The site on the J517_1871 family lipoprotein from the Stutzerimonas stutzeri group poses a problem of mixed chemistry. Methionine and tyrosine side chains on a helix offer nonpolar surface, while charges of both signs, hydroxyls and amides are spread over the site's helices, strands and loops. A binder has to cover the greasy parts while compensating the polar groups for any water it displaces.

Target sequence: MRALNGFSAVLLAGSLTACGSHDMYSDMRHNDFPNIRAVAPPAAMVGTWTGSMGPYLATLRLEPSGSGLLCSSWNGRDTVARAKYDGQQIRAQDGSRLDVVRIDSDAMEVSAPYYGGADYMLRRDDALGEAAIYCAQQLK

Starting minibinder, 63 residues: DKEYKEEFKKEALKVFNELVEKGLVDEKKREELLKSLENDVPDIFEDFKEGVAIFLKTVLFKI

Predicted complex (target, then binder):
């Protein structure tokens, strides 16, 4: 008679394990950013992109090499980190990931592959006119 | 709560040390982190570990 007292814990652990392969805490602790090889993105992805990502206003700059910066700002919580396009995802120095779902002439749809994450629409913003003040300053 | 804040500090420093060991964050950031942990620890997060990650992201990743 073992593990009967762990029934609820097993369900919770199963939930977390099944859904939590990409959570922000785990990605930060198991961060592999130095070993990620930046890959040249499609030409349409190169440039600067701004949009809301939950409470944050985010701006992404991608260079032809696939290297870039991901900046976000909310209520005095400002971050900027190096970013790399790896052929499928935008990977950030803090361990964050965004799937690139769709790209067209003036919009990029990305998806946060985390529990509670969502799809976000970024708009081309090469002049940084839509970026948060912090991000316009850091990315200019 | 004081006990919550001490556990938050402990976990944040643990993860910080891991990031420094991997070369992802400069040891020089320790003093900034300690100052932020003294002054700016949020009182409530729904998820303790996610809260630690968000906090570290905002303190450590400023180029």
């Amino acid at each position: 008679m073992r593990a009967l007292n762990g029934f609820s814990a097993v369900l919770l652990a199963g939930s977390l394990t099944a859904c939590g392969s990409h959570d922000m805490y785990s990605d930060m602790r198991h961060n592999d950013f130095p070993n990620i090889r930046a890959v040249a993105p499609p030409a349409a992805m190169v440039g600067t992109w701004t949009g809301s990502m939950g409470p944050y206003l985010a701006t992404l700059r991608l260079e032809p090499s696939g290297s870039g910066l991901l900046c976000s700002s909310w209520n005095g919580r400002d971050t900027v980190a190096r970013a790399k396009y790896d052929g499928q995802q935008i990977r950030a120095q803090d361990g964050s990931r965004l799937d690139v779902v769709r790209i067209d002439s003036d919009a990029m749809e990305v998806s946060a592959p985390y529990y509670g994450g969502a799809d976000y629409m970024l708009r081309r913003d090469d002049a940084l006119g839509e970026a948060a003040i912090y991000c316009a300053q850091q990315l200019k | 709560d004081k006990e919550y804040k001490e556990e938050f500090k402990k976990e944040a420093l643990k993860v910080f040390n891991e990031l420094v060991e991997k070369g992802l964050v400069d040891e020089k950031k320790r003093e900034e982190l300690l100052k932020s942990l003294e002054n700016d620890v949020p009182d409530i997060f729904e998820d303790f570990k996610e809260g630690v990650a968000i906090f570290l992201k905002t303190v450590l990743f400023k180029i």

All structures and binding effects here are predicted by computation, and none is measured. Each candidate is made from the parent, the best design so far, and compared with it.

## Candidate 1: I63N

The I63N change seems to help predicted binding. At the binder's C-terminus, I63 lies against target V80, A81 and R82, whereas N63 keeps only V80. The contacts do not explain the gain, though a polar amide may suit a chain end better than a greasy side chain. This candidate becomes the parent.

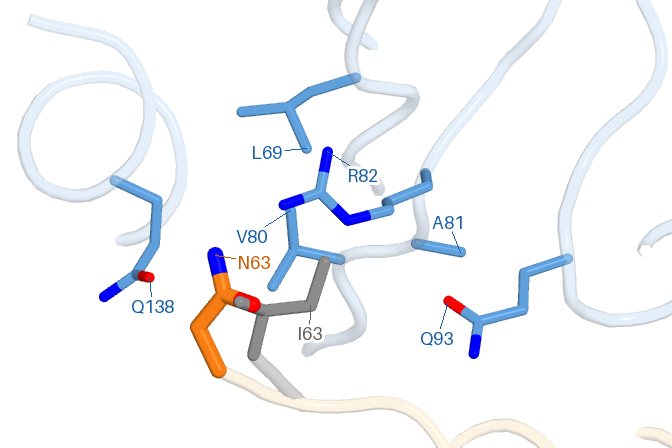
I63N near target V80, A81 and R82, with the old side chain gray, the new one orange and target residues blue. In every panel, a dashed line is a polar contact in that particular model; the text counts only contacts that most of the models share.

## Candidate 2: E18H

Per the run, E18H appears to compromise predicted binding severely. In the parent, E18 on helix 1 forms a salt bridge with target R29. The candidate cannot be placed reliably, plausibly because a mostly neutral histidine cannot supply that charge pairing. The parent stays.

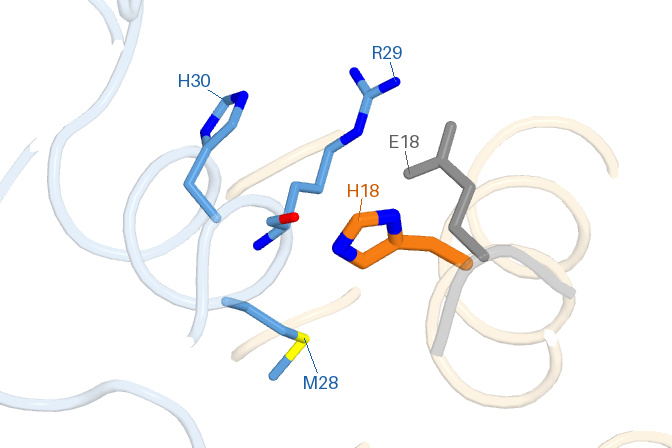
E18H laid onto the parent's pose, beside target M28, R29 and H30.

## Candidate 3: I54E

In this binder, I54E is predicted to boost binding greatly. I54, on helix 3, only grazes target M24, Y56 and Y115. E54 rests against target Y56 and hydrogen-bonds to it, so the gain likely comes from giving the tyrosine a polar partner. The replacement is carried forward.

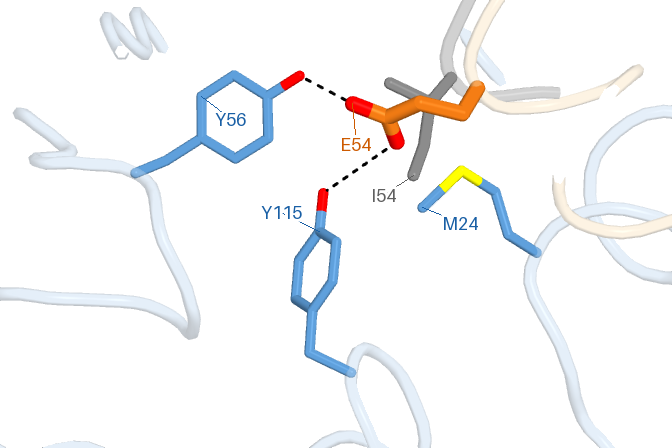
I54E with target M24, Y56 and Y115.

## Candidate 4: K57R+T58V

In silico, K57R+T58V should raise affinity for the target. Both old helix 3 residues contact target T79. R57 lies against target M24, Y56, T79 and D94 and hydrogen-bonds to Y56, S72, T79 and Y115, while V58 meets target R77. A guanidinium group, with its several donors, suits this cluster of hydroxyls, but the pair does not separate the two contributions. Both replacements enter the parent.

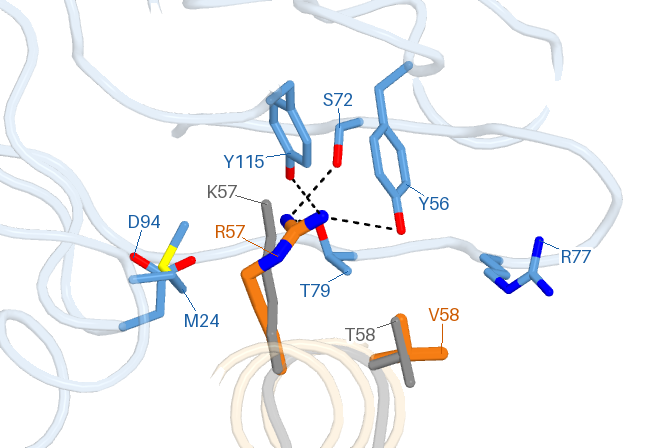
K57R+T58V among target M24, Y56, S72, R77, T79, D94 and Y115.

## Candidate 5: K62R

The K62R change seems to do essentially nothing to predicted binding. K62, in the binder's tail, brushes target D78, T79, V80 and Y134, and R62 settles against D78 in a salt bridge. The new pairing may only repay the cost of shedding water and ordering a flexible side chain. The parent keeps K62.

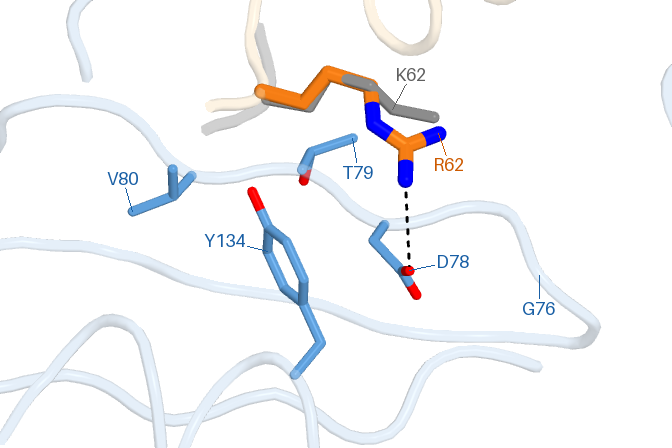
K62R near target D78, T79, V80 and Y134, with the parent laid onto the candidate's pose.

## Candidate 6: E54G

E54G appears to weaken computed binding sharply. Glycine gives up the packing and hydrogen bond that E54 makes with target Y56. Binder R57 also loses its hydrogen bond to that tyrosine, though it gains a salt bridge with target D94. This suggests that the glutamate both engages the tyrosine and helps organize the neighboring arginine. E54 stays.

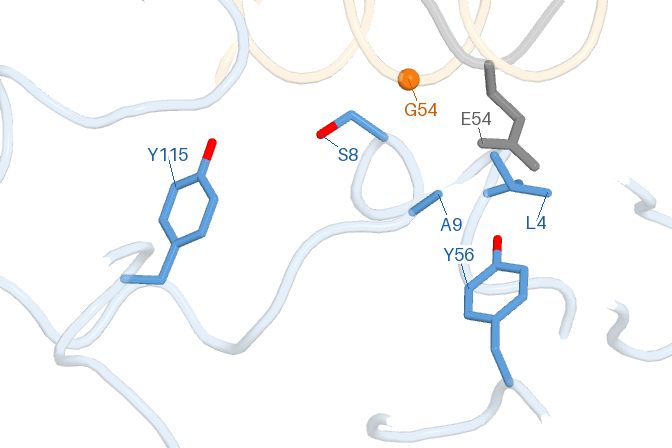
E54G with target L4, S8, A9, Y56 and Y115.

## Candidate 7: L24V+F45P

In this binder, L24V+F45P boosts modelled binding. Binder loop residue L24 touches target N31, F33 and P34. V24 trades the F33 contact for packing against Q93 and keeps its backbone hydrogen bond to that residue. Loop position 45 has no lasting target contact before or after, so any effect of the proline is presumably indirect, perhaps through stiffening. Neither replacement can be credited alone, and both are carried forward.

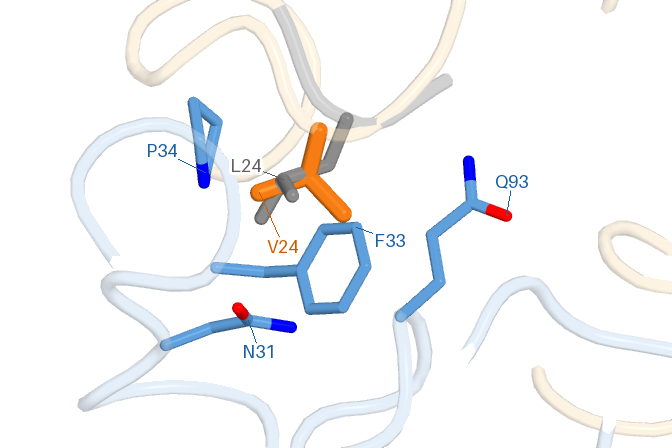
L24V with target N31, F33, P34 and Q93.

## Candidate 8: A53K

In silico, A53K should lower affinity drastically. The methyl group of A53, on helix 3, nestles among target M24, Y25 and M28. With lysine, no dependable bound arrangement emerges. A long, charged side chain probably finds neither room nor a partner in this nonpolar patch. The parent is unchanged.

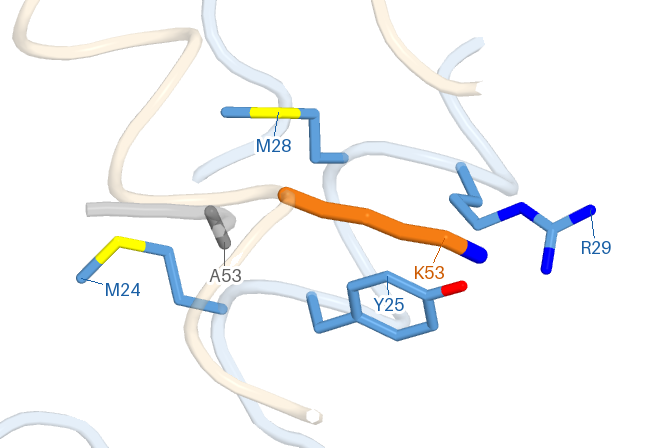
A53K laid onto the parent's pose, against target M24, Y25, M28 and R29.

## Candidate 9: K49L+V58N

The K49L+V58N change seems to hurt predicted binding. On helix 3, L49 lies against target Y25 as K49 does. V58's packing against target R77 gives way to glancing contacts of N58 with R77, D78 and T79. Binder E18 gains packing against target R29, but binder E54 loses its packing against target Y56 and its hydrogen bond to Y115, and binder R57 loses its bond to Y56. The losses cluster near position 58, which casts suspicion on the asparagine without isolating it. Neither replacement is kept.

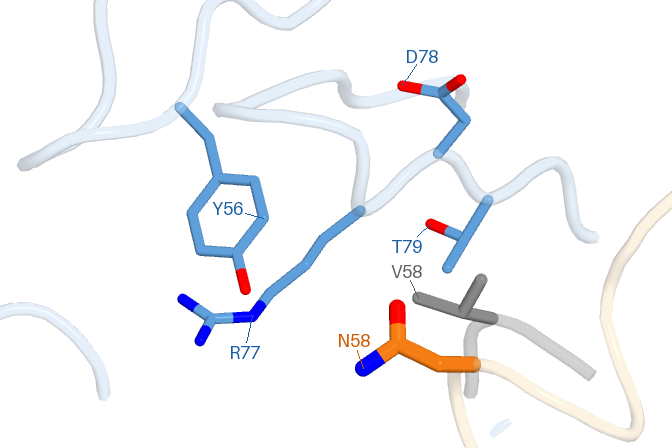
V58N with target Y56, R77, D78 and T79.

## Candidate 10: L19I

Per the run, L19I appears to compromise predicted binding badly. Either isomer on helix 1 touches target M28, but with isoleucine the binder shifts. Its A53 leaves target M28, and its E50 loses contact with target M24 and a hydrogen bond to the Y25 backbone. Branching closer to the backbone may disturb how the helices seat on the target. L19 stays.

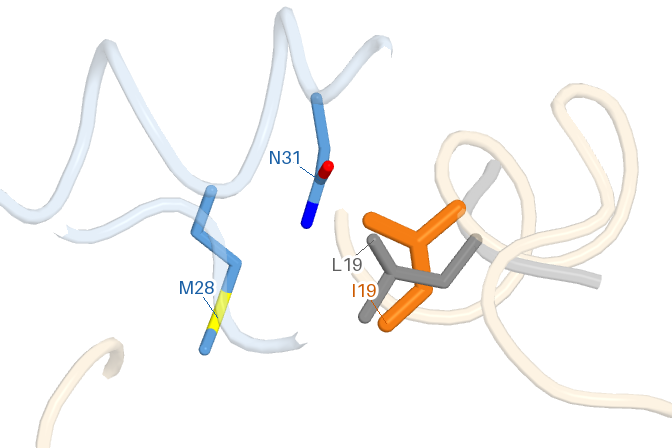
L19I with target M28 and N31.

## Candidate 11: V24P

In this binder, V24P is expected to reduce binding steeply. V24 fits against target N31, P34 and Q93, with a backbone hydrogen bond to Q93, whereas the proline candidate has no trustworthy placement. Proline lacks an amide hydrogen and restricts the backbone, and either property could spoil a loop shape that leucine and valine both allow. The parent keeps V24.

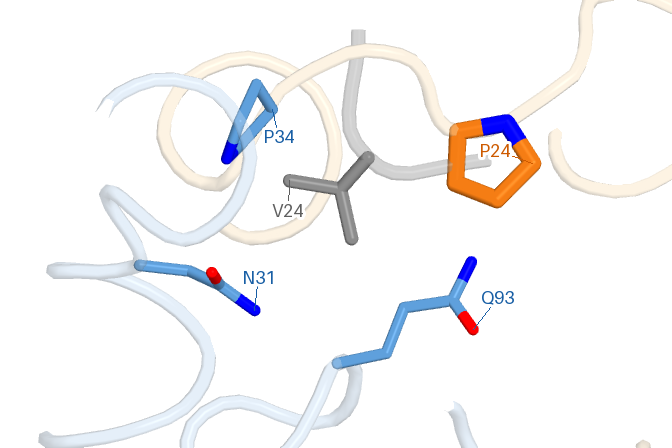
V24P laid onto the parent's pose, beside target N31, P34 and Q93.

## Candidate 12: K49R

In silico, K49R should lower affinity by a wide margin. K49 leans on target Y25, but R49 holds no steady contact. The binder moves, and its E50 loses packing against target D23 and M24 along with the hydrogen bond to the Y25 backbone. Since the charge is unchanged, the bulkier head group is the likelier cause. The replacement is dropped.

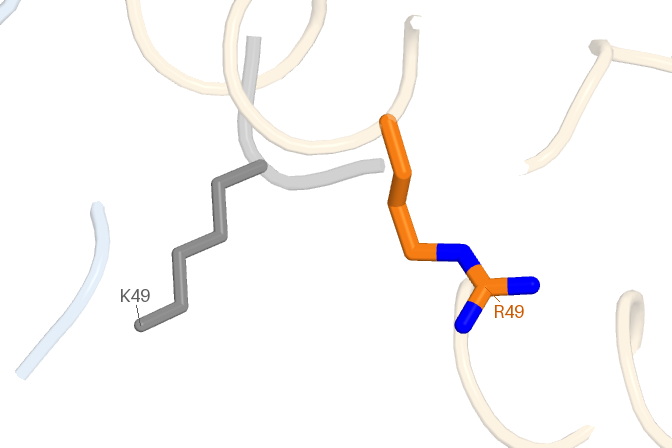
K49R, with the parent laid onto the candidate's pose and no target residue drawn.

## Candidate 13: E18D+R57N

The E18D+R57N change seems to hurt predicted binding greatly. D18 preserves the salt bridge with target R29. N57, however, reaches only target D94, abandoning M24, Y56, S72, T79 and Y115, and binder E54 loses its packing against Y56 and its bond to Y115. The contacts point toward position 57, although a cost from the shorter acid cannot be excluded. The parent stands.

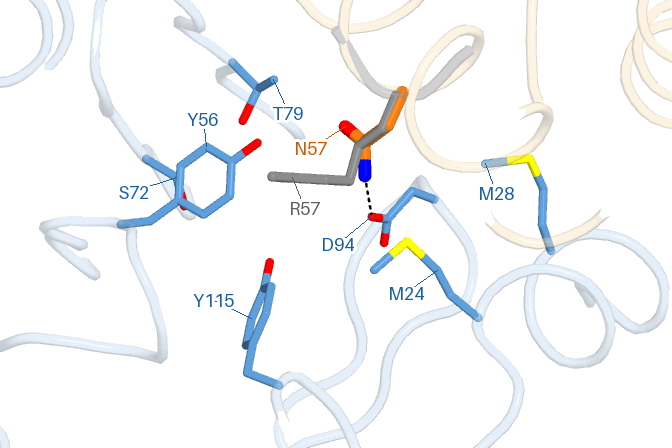
R57N with target M24, Y56, S72, T79, D94 and Y115.

## Candidate 14: V24T+A53G

V24T+A53G appears to undermine computed binding severely, and no reliable complex results. Threonine puts a hydroxyl where V24 meets target N31, P34 and Q93. Glycine removes the methyl that faces target M24, Y25 and M28, and may also loosen helix 3. Either could be responsible, and neither is kept.

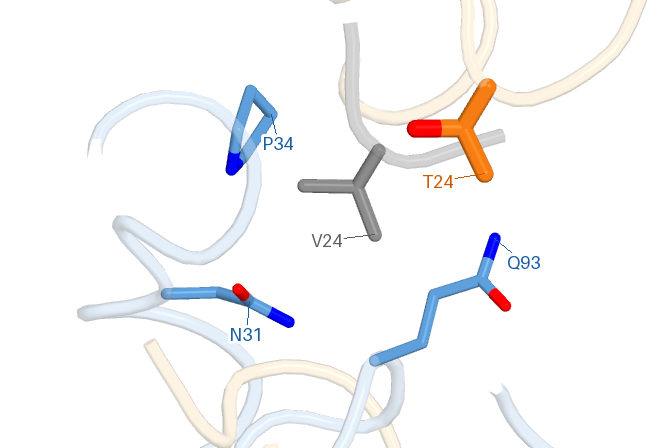
V24T laid onto the parent's pose, near target N31, P34 and Q93.

## Candidate 15: R57Q

In this binder, R57Q strongly reduces predicted binding. Q57 retains only the contact with target M24, losing the hydrogen bonds to Y56, S72, T79 and Y115 and the salt bridge with D94. The binder also shifts, and its E50 lets go of the target backbone at M24 and Y25. This single replacement suggests that a neutral amide cannot stand in for arginine's reach, charge and donors. R57 stays.

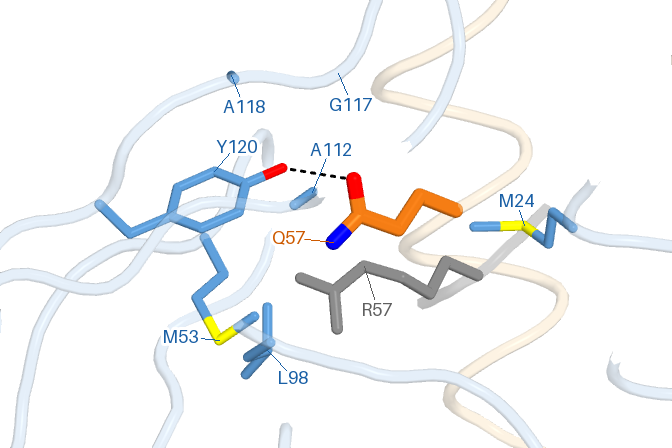
R57Q with target residues including M24, M53 and Y120, the parent laid onto the candidate's pose.

## Candidate 16: K22A+K49L

In silico, K22A+K49L should leave affinity about the same. K22, on helix 1, hydrogen-bonds to the backbone of target R29, while A22 merely skims target N31 and P34. L49 keeps the contact with target Y25, and binder L19 gains one with target N31. Unless opposing effects cancel, both lysines look dispensable, which adds to the suspicion on V58N in candidate 9. The parent is retained.

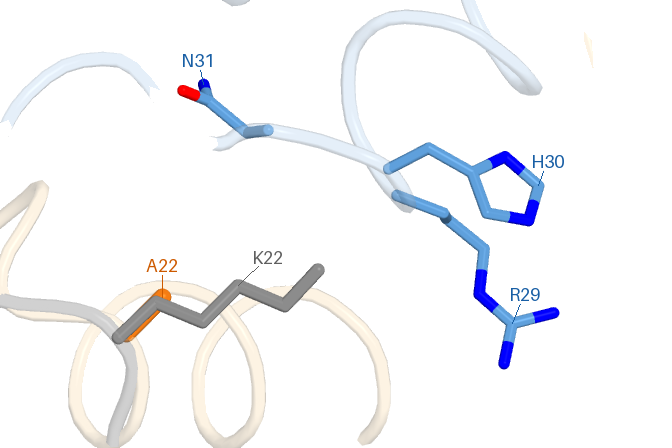
K22A with target R29, H30 and N31.

## Candidate 17: V15H+L56E

The V15H+L56E change seems to hurt modelled binding heavily. In the parent, V15 on helix 1 covers target Y25, M28 and R29, and L56 on helix 3 also presses on M28. The candidate finds no convincing position on the target. Polar groups around that methionine probably disrupt a hydrophobic contact, though the two replacements cannot be judged separately. Both are dropped.

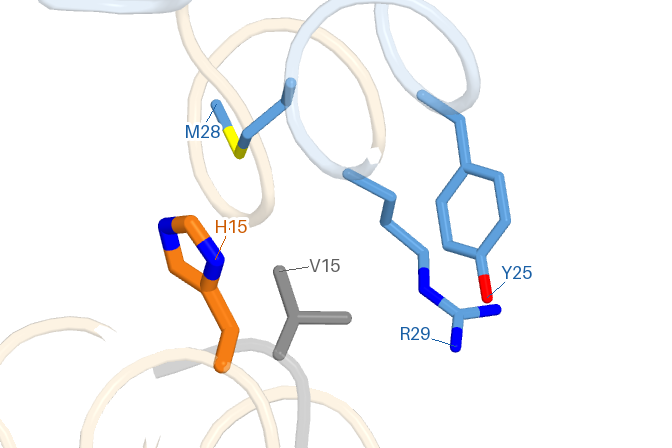
V15H laid onto the parent's pose, facing target Y25, M28 and R29.

## The resulting design and the target's preferences

Candidate 7 is the best overall, carrying L24V+F45P+I54E+K57R+T58V+I63N. It is predicted to bind far better than the start, and its interface is modelled with confidence.

Final sequence: DKEYKEEFKKEALKVFNELVEKGVVDEKKREELLKSLENDVPDIPEDFKEGVAEFLRVVLFKN

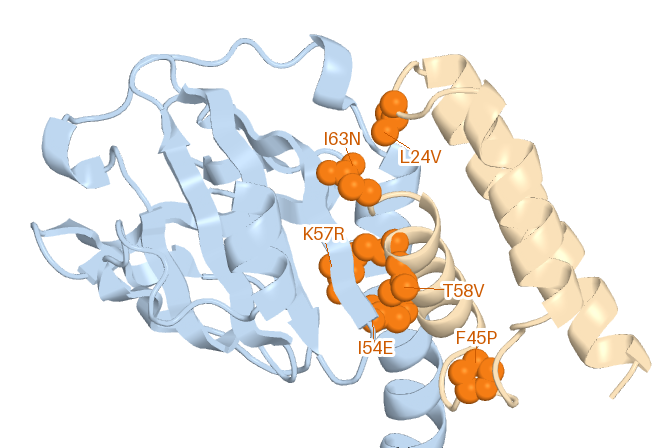
The whole final complex, with the target pale blue, the binder pale orange and side chains that differ from the start as orange spheres.

The predictions favor a closely fitted nonpolar face over target M24, Y25 and M28, built from binder V15, L19, A53 and L56, with lysine or apparently leucine at 49. At its edge they favor an acid at binder position 18 for target R29, and an aliphatic residue at 24 whose backbone can bond to target Q93. Binder E50 and F61 add hydrogen bonds to the target's backbone, though neither position is varied.

The target's hydroxyl-rich patch of Y56, S72, T79 and Y115 is best served by binder glutamate at 54 and arginine at 57, the latter also pairing with target D94. Asparagine is preferred to isoleucine at binder position 63, while support for V58 and P45 comes only from paired replacements.

The predictions disfavor bulk or charge in the center of the nonpolar face, histidine at binder position 18, proline at 24, glycine at 54 and shorter amides at 57. Even conservative replacements such as L19I and K49R can shift the modelled binder at great cost, and an extra salt bridge from the tail brings no predicted gain.